# Substitutions in a nanobody directed at a bacterial tRNA-binding protein

The target was a tRNA-binding protein from bacteria. Its site combined several strands with a short helical stretch and neighbouring loops.

Target sequence: MASIDDFQALDIRAGTITASKDFPEAVKPAYQLWIDFGEALGQKKSSAQLTDLYTKEELIGKQVLAVVNFPDRQIAGFRSEVLVLGLYSENGVVLIQPDKQIYNGSKLG

Starting nanobody (VHH) sequence: EVQLVESGGGLVQPGGSLRLSCAASGRTFGINIMGWFRQAPGKGRELVASILLSNGGTYYPDSVEGRFTISRDNAKRMVYLQMNSLRAEDTAVYYCAAYEYTNGGKTKIYWGQGTQVTVSS

Residues were numbered sequentially along each chain, not by an antibody scheme. Of the binder's three recognition loops, CDR1 initially lay near target Thr18 and Gly61, CDR2 near Trp34 and Asp36, and CDR3 along Glu57 to Lys62. All structures and binding outcomes were computed predictions, with no measurements behind them. Each mutant was made from, and compared with, the running best.

## 1. L52V and G57N

In CDR2, Leu52 rested against target Thr16, Thr18 and Asp36, while Gly57 had no consistent partner. Together, L52V and G57N left the binder's predicted hold tighter than that of the starting design.

Val52 kept only the Asp36 contact, and Asn57 both lay against and hydrogen-bonded to that aspartate. Elsewhere, binder Ile33 traded target Ile60 for Thr16, and binder Tyr101 reached Gln63. An amide donor beside the carboxylate plausibly helped, although neither substitution was tested alone. Both were carried forward.

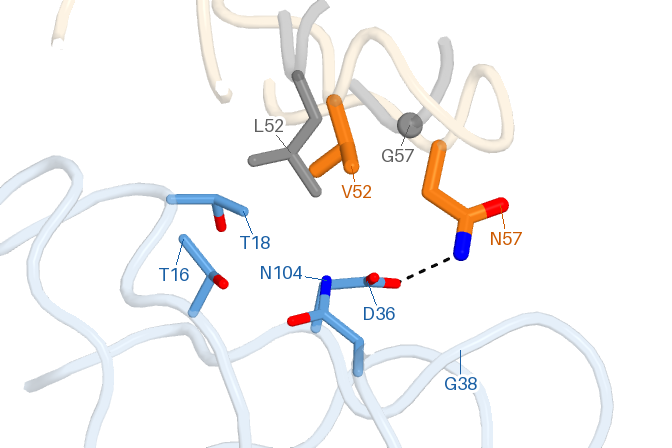
L52V and G57N near target Thr16, Thr18 and Asp36, with old side chains in gray, new ones in orange and target residues in blue. Here and below, any dashes link polar atoms that lie close in one sampled model; the text goes by what most predictions agree on, which may be fewer bonds.

## 2. N55Y and Y101R

Binder Asn55 hydrogen-bonded to target Asp36. Tyr101 in CDR3 lay against target Lys62, Gln63, Lys100 and Gln101 and hydrogen-bonded to the Pro98 backbone. Following N55Y and Y101R, the modelled complex showed greatly impaired binding.

The mutant could not be placed reliably. Arginine may have been repelled by the lysines, or tyrosine may have been too large beside Asp36.

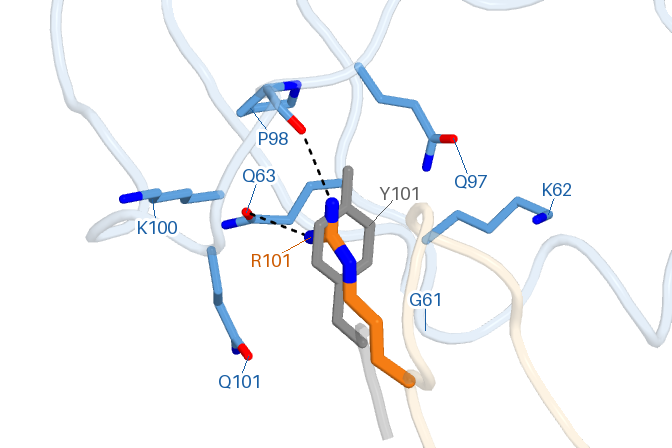
Y101R among target Lys62, Gln63, Pro98, Lys100 and Gln101.

## 3. G30T and N32L

In CDR1, Gly30 grazed target Gln101, and Asn32 hydrogen-bonded to the backbone of target Gly61. With G30T and N32L in place, the target was predicted to be engaged less well than by the running best.

The Thr30 backbone bonded to Gln101, and Leu32 leaned on target Gln63 and Gln101, while binder Asn57 lost its packing against Asp36. The new contacts perhaps failed to repay the Gly61 bond, which a leucine side chain cannot make.

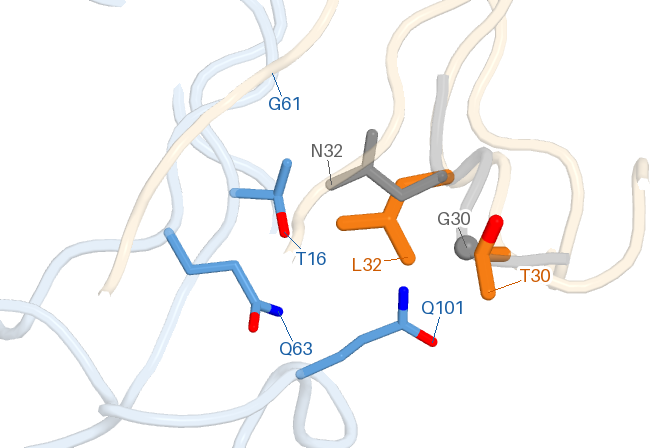
N32L and G30T beside target Gly61, Gln63 and Gln101.

## 4. G105A

Gly105 in CDR3 hydrogen-bonded through its backbone to target Gln97. The G105A mutant's computed affinity was far lower than that of the running best.

No dependable binding geometry emerged. Since alanine adds only a methyl group, the loop probably needed either a very close approach or backbone angles that glycine adopts most easily.

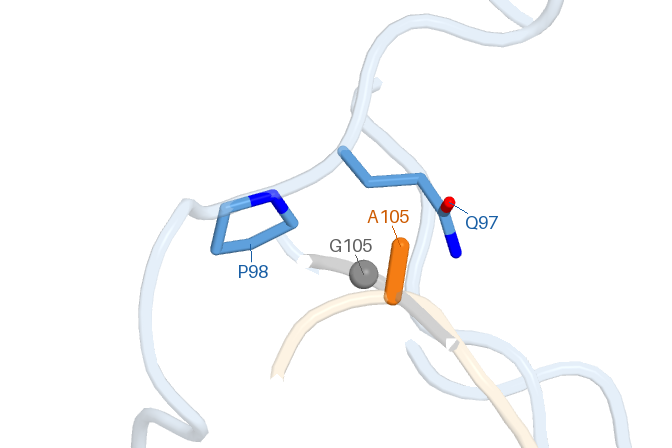
G105A next to target Gln97 and Pro98.

## 5. Y101F

Y101F removed the hydroxyl from binder Tyr101, which bonded to the target's Pro98 backbone and sat among Lys62, Gln63, Lys100 and Gln101. The substitution was expected to weaken binding severely.

The mutant's position on the target was uncertain. Because phenylalanine retains the ring, the loss pointed to the hydroxyl and its hydrogen bond as an anchor for CDR3.

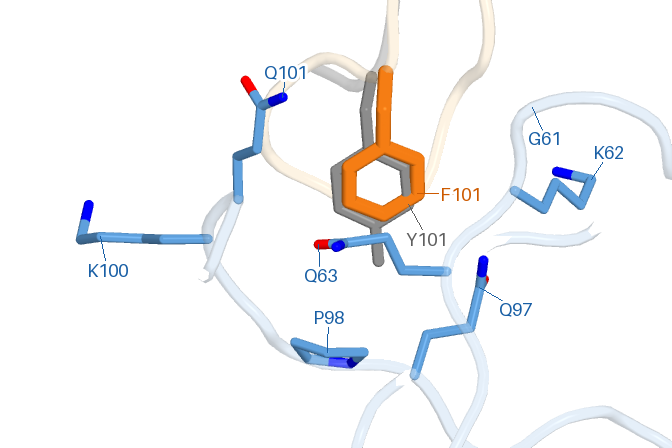
Y101F with target Lys62, Gln63, Pro98, Lys100 and Gln101.

## 6. G30Y

G30Y put a large aromatic residue in place of binder Gly30, which only brushed target Gln101. The change seemed to hurt predicted binding badly.

Tyr30 found no lasting partner on the target. The contacts did not explain so large a loss, though replacing glycine may have distorted CDR1.

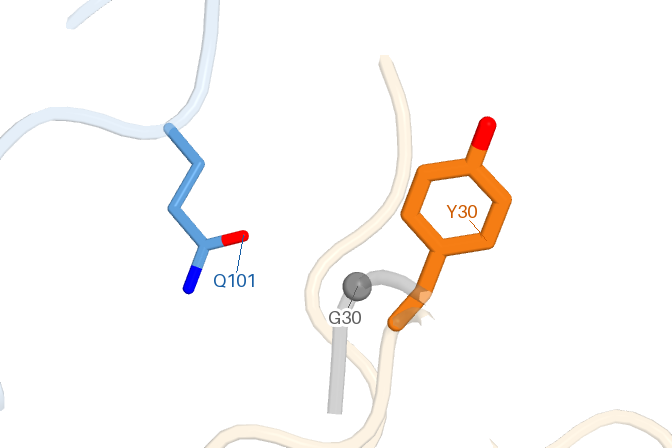
G30Y near target Gln101.

## 7. G104Y

Gly104 in CDR3 shared a backbone-to-backbone hydrogen bond with target Asp99. G104Y left the binder's modelled hold looser than that of the running best.

Tyr104 neither kept that bond nor made a stable contact with its ring. Glycine likely allowed the two main chains to meet at a suitable distance and angle.

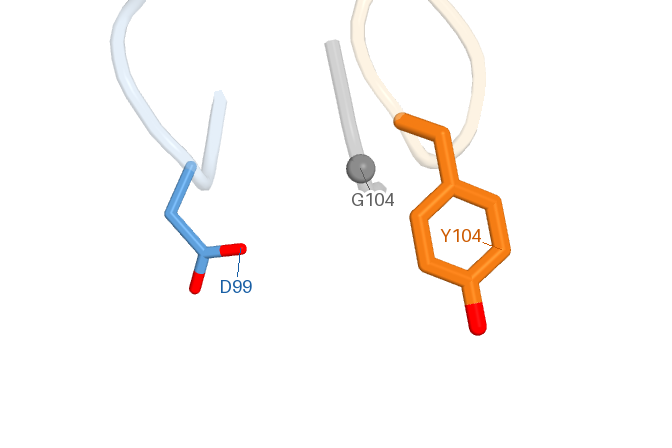
G104Y beside target Asp99.

## 8. G30F

G30F introduced a purely nonpolar ring at binder Gly30, on the fringe of target Gln101. Following this substitution, the complex showed sharply impaired binding in the prediction.

No trustworthy arrangement was obtained. Taken with G30Y, the result suggested that the trouble lay in bulk or lost flexibility rather than in the tyrosine hydroxyl.

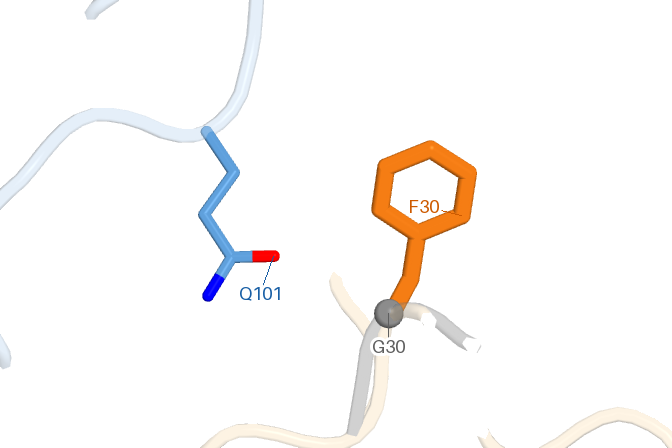
G30F near target Gln101, with the mutant laid onto the earlier design's pose.

## 9. I33V

Ile33 in CDR1 pressed against target Thr16 and Thr18. With I33V in place, the target was predicted to be engaged far better than by the running best.

Val33 made only light contact with target Thr16, Ile17, Ile60 and Gly61. Valine keeps the branched, nonpolar character of isoleucine with one carbon fewer, so it may have relieved crowding against the strand and let the surrounding interface settle. I33V joined the running best.

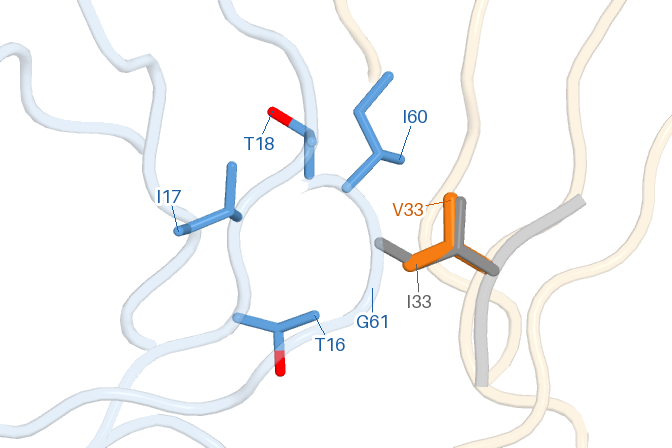
I33V among target Thr16, Ile17, Thr18, Ile60 and Gly61.

## 10. T107W

Thr107 in CDR3 sat against target Gly61. The T107W mutant's predicted affinity was much lower than that of the running best.

Trp107 spread over target Glu57, Glu58 and Lys62 and bonded to the Ile60 backbone. However, binder Asn55 lost contact with target Glu39, and binder Gly105 lost its bond to Gln97. The large indole apparently won local contacts at the cost of the overall fit.

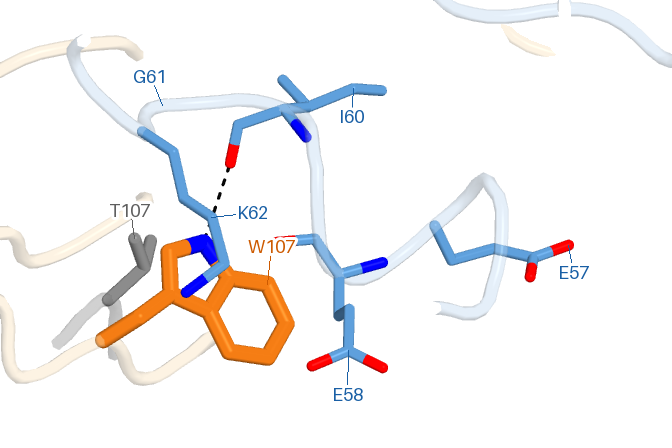
T107W with target Glu57, Glu58, Ile60, Gly61 and Lys62.

## 11. N32Q

N32Q added a methylene group to binder Asn32, the hydrogen-bond partner of the target's Gly61 backbone. It was expected to weaken binding greatly.

Gln32 bonded instead to target Thr16 and Gln101 and rested on the latter. As with Leu32, new contacts accompanied loss of the Gly61 bond, suggesting that both the polarity and the reach of asparagine mattered.

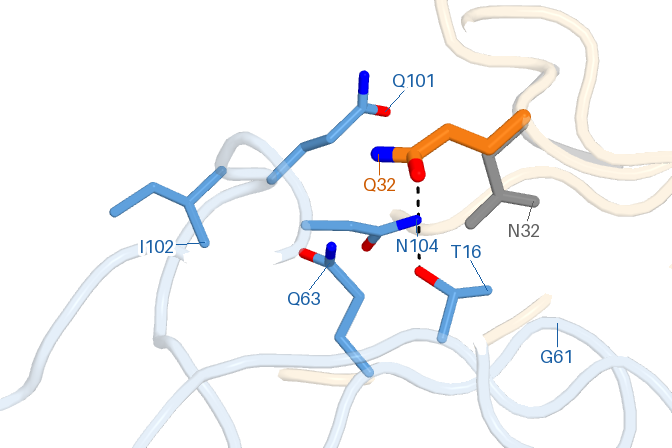
N32Q near target Thr16, Gly61 and Gln101.

## 12. G30P and G105L

Binder Gly30 skimmed target Gln101, and the backbone of binder Gly105 now bonded to target Lys62 and Gln97. The combined G30P and G105L change seemed to hurt modelled binding severely.

Pro30 retained the faint contact, while Leu105 kept the Lys62 bond but lost Gln97. Earlier replacements of each glycine had been unfavorable, so restricting either loop could have contributed.

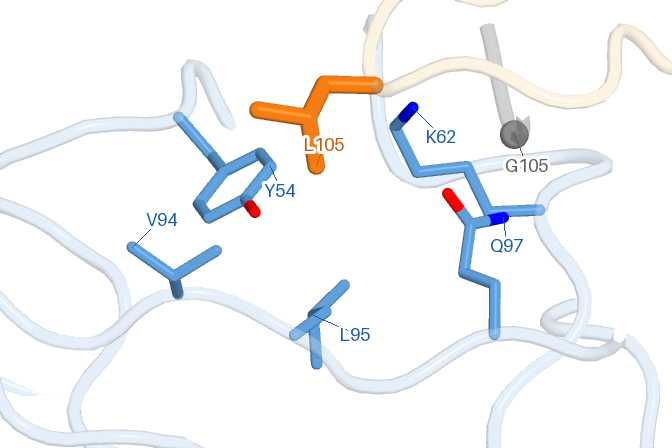
G105L near target Lys62 and Gln97, with the old binder laid onto the new pose.

## 13. Y101H

Y101H gave a smaller, polar ring to binder position 101, where tyrosine contacted target Lys62, Gln63, Lys100, Gln101 and the Pro98 backbone. It left the predicted hold looser than that of the running best.

His101 retained only Lys62 and Gln101, and binder Asn55 and Gly105 lost their respective links to target Glu39 and Gln97. Histidine was probably too short to reach Pro98, consistent with the role inferred for the tyrosine hydroxyl.

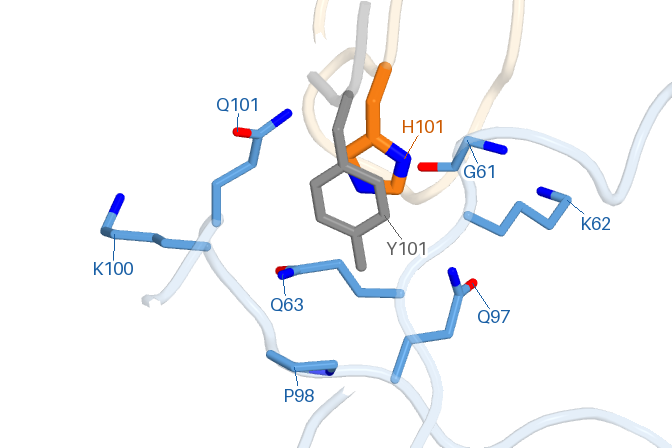
Y101H among target Lys62, Gln63, Pro98, Lys100 and Gln101.

## 14. N57Y and G105S

Binder Asn57 lay against and bonded to target Asp36, while the Gly105 backbone bonded to target Lys62 and Gln97. Following N57Y and G105S, the computed complex showed heavily impaired binding.

The mutant had no well-defined placement. Serine may have disturbed CDR3 as alanine apparently had, so the cost of losing the Asn57 amide could not be separated out.

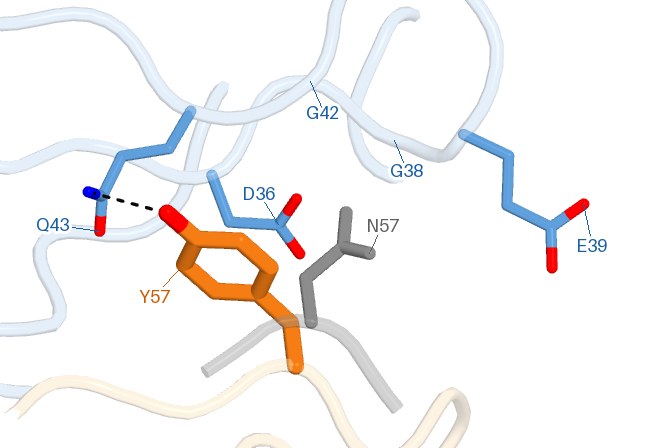
N57Y beside target Asp36, Gly38 and Glu39.

## 15. V52T and T102Q

Binder Val52 rested on target Asp36, and Thr102 in CDR3 lightly touched target Asp99. With V52T and T102Q in place, the target was predicted to be engaged worse than by the running best.

Thr52 added a hydrogen bond to Asp36, Gln102 remained marginal, and the backbone of binder Thr58 gained a bond to target Gln43. These contacts did not explain the decline. Possibly, burying another polar group cost more than its bond returned.

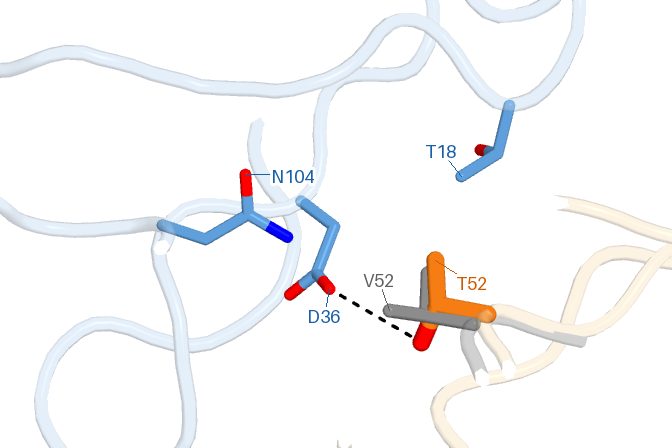
V52T near target Thr18, Asp36 and Asn104.

## 16. N103T and T107A

In CDR3, Asn103 grazed target Asp99 and Lys100, and Thr107 lay against target Gly61. The mutant carrying N103T and T107A had a lower computed affinity than the running best.

Thr103 settled against Asp99, but Ala107 merely brushed target Glu58. The links from binder Asn55 to Glu39 and from binder Gly105 to Gln97 again disappeared. Alongside T107W, this hinted that position 107 suited an intermediate size, although N103T may have shared responsibility.

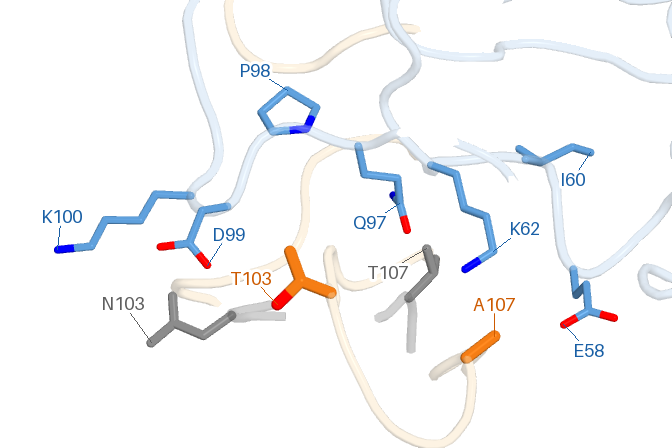
T107A and N103T with target Glu58, Lys62, Asp99 and Lys100.

## 17. I109A

Ile109, late in CDR3, made only glancing contact with target Glu57. I109A was expected to improve binding.

Ala109 had no persistent target contact, so no new interaction at this position accounted for the gain. Trimming an underused hydrophobic group beside an acidic helix may have eased the loop's fit. The substitution was carried forward.

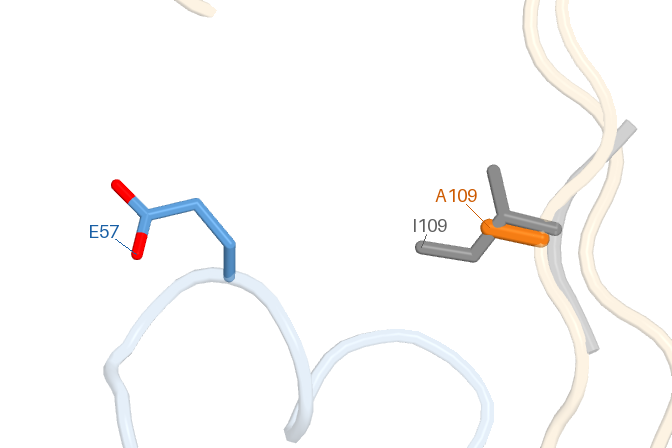
I109A near target Glu57.

## 18. Y59V

Tyr59 in CDR2 covered target Ala19 and Trp34. The Y59V change seemed to hurt predicted binding.

Val59 touched the same residues, but its smaller side chain presumably covered this nonpolar patch less fully than an aromatic ring.

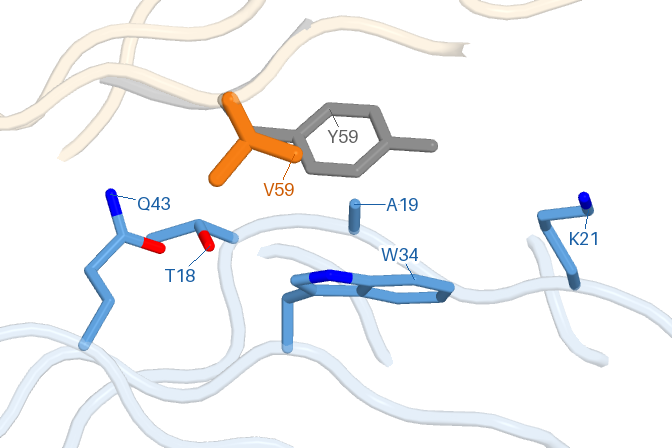
Y59V beside target Ala19 and Trp34.

## 19. N57D and Y59E

Binder Asn57 lay against target Asp36 and bonded to both it and the Gly38 backbone, while binder Tyr59 rested on Ala19 and Trp34. N57D and Y59E left the modelled hold far looser than that of the running best.

No reliable complex was obtained. Asp57 would have replaced a hydrogen-bond donor with a negative charge facing Asp36, and Glu59 would have put charge on a nonpolar patch. Either could have caused the loss.

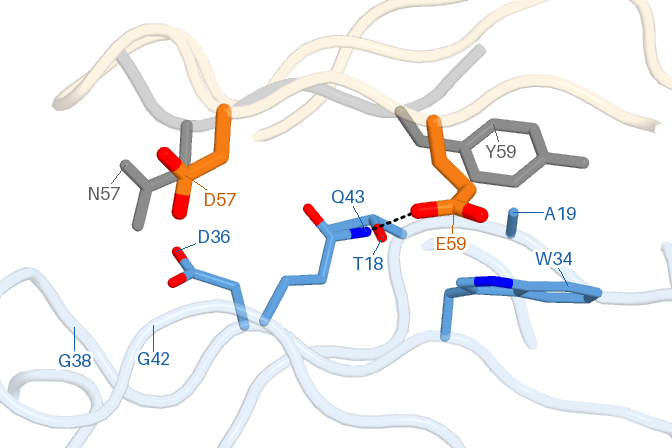
Y59E and N57D near target Ala19, Trp34, Asp36 and Gly38.

## The final design and the target's preferences

The best design overall was mutant 17, which carried I33V, L52V, G57N and I109A. It was predicted to bind far better than the starting nanobody, and its interface was modelled with confidence.

Final sequence: EVQLVESGGGLVQPGGSLRLSCAASGRTFGINVMGWFRQAPGKGRELVASIVLSNGNTYYPDSVEGRFTISRDNAKRMVYLQMNSLRAEDTAVYYCAAYEYTNGGKTKAYWGQGTQVTVSS

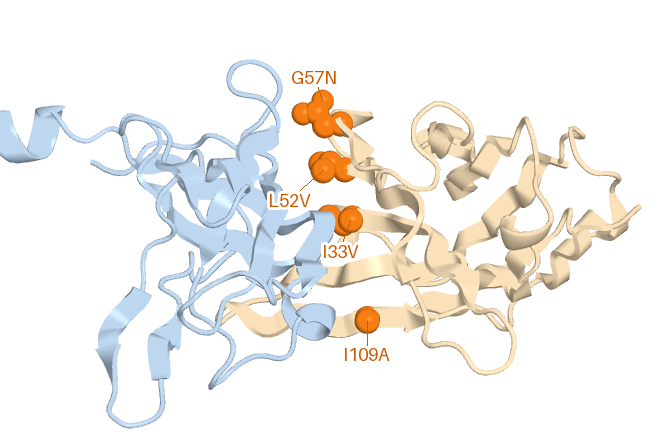
The whole final complex, with the target in pale blue, the binder in pale orange and the side chains that differ from the start as orange spheres.

The predictions favored precisely placed hydrogen bonds to the target backbone, made by binder Asn32 to Gly61 and binder Tyr101 to Pro98. Around target Asp36, they favored neutral amides at binder positions 55 and 57 beside a small, nonpolar Val52, although these positions were only changed in pairs of substitutions. An aromatic ring at binder position 59 suited target Ala19 and Trp34. Binder Leu47, Ser50 and Tyr99 also supported the interface but were never varied.

Elsewhere in the binder, the predictions favored compact residues: glycine at 30, 104 and 105, valine at 33, threonine at 107 and alanine at 109. They argued against replacing those glycines, adding bulk at 107, making CDR2 acidic near target Asp36, or trading an established backbone hydrogen bond for additional side-chain contacts.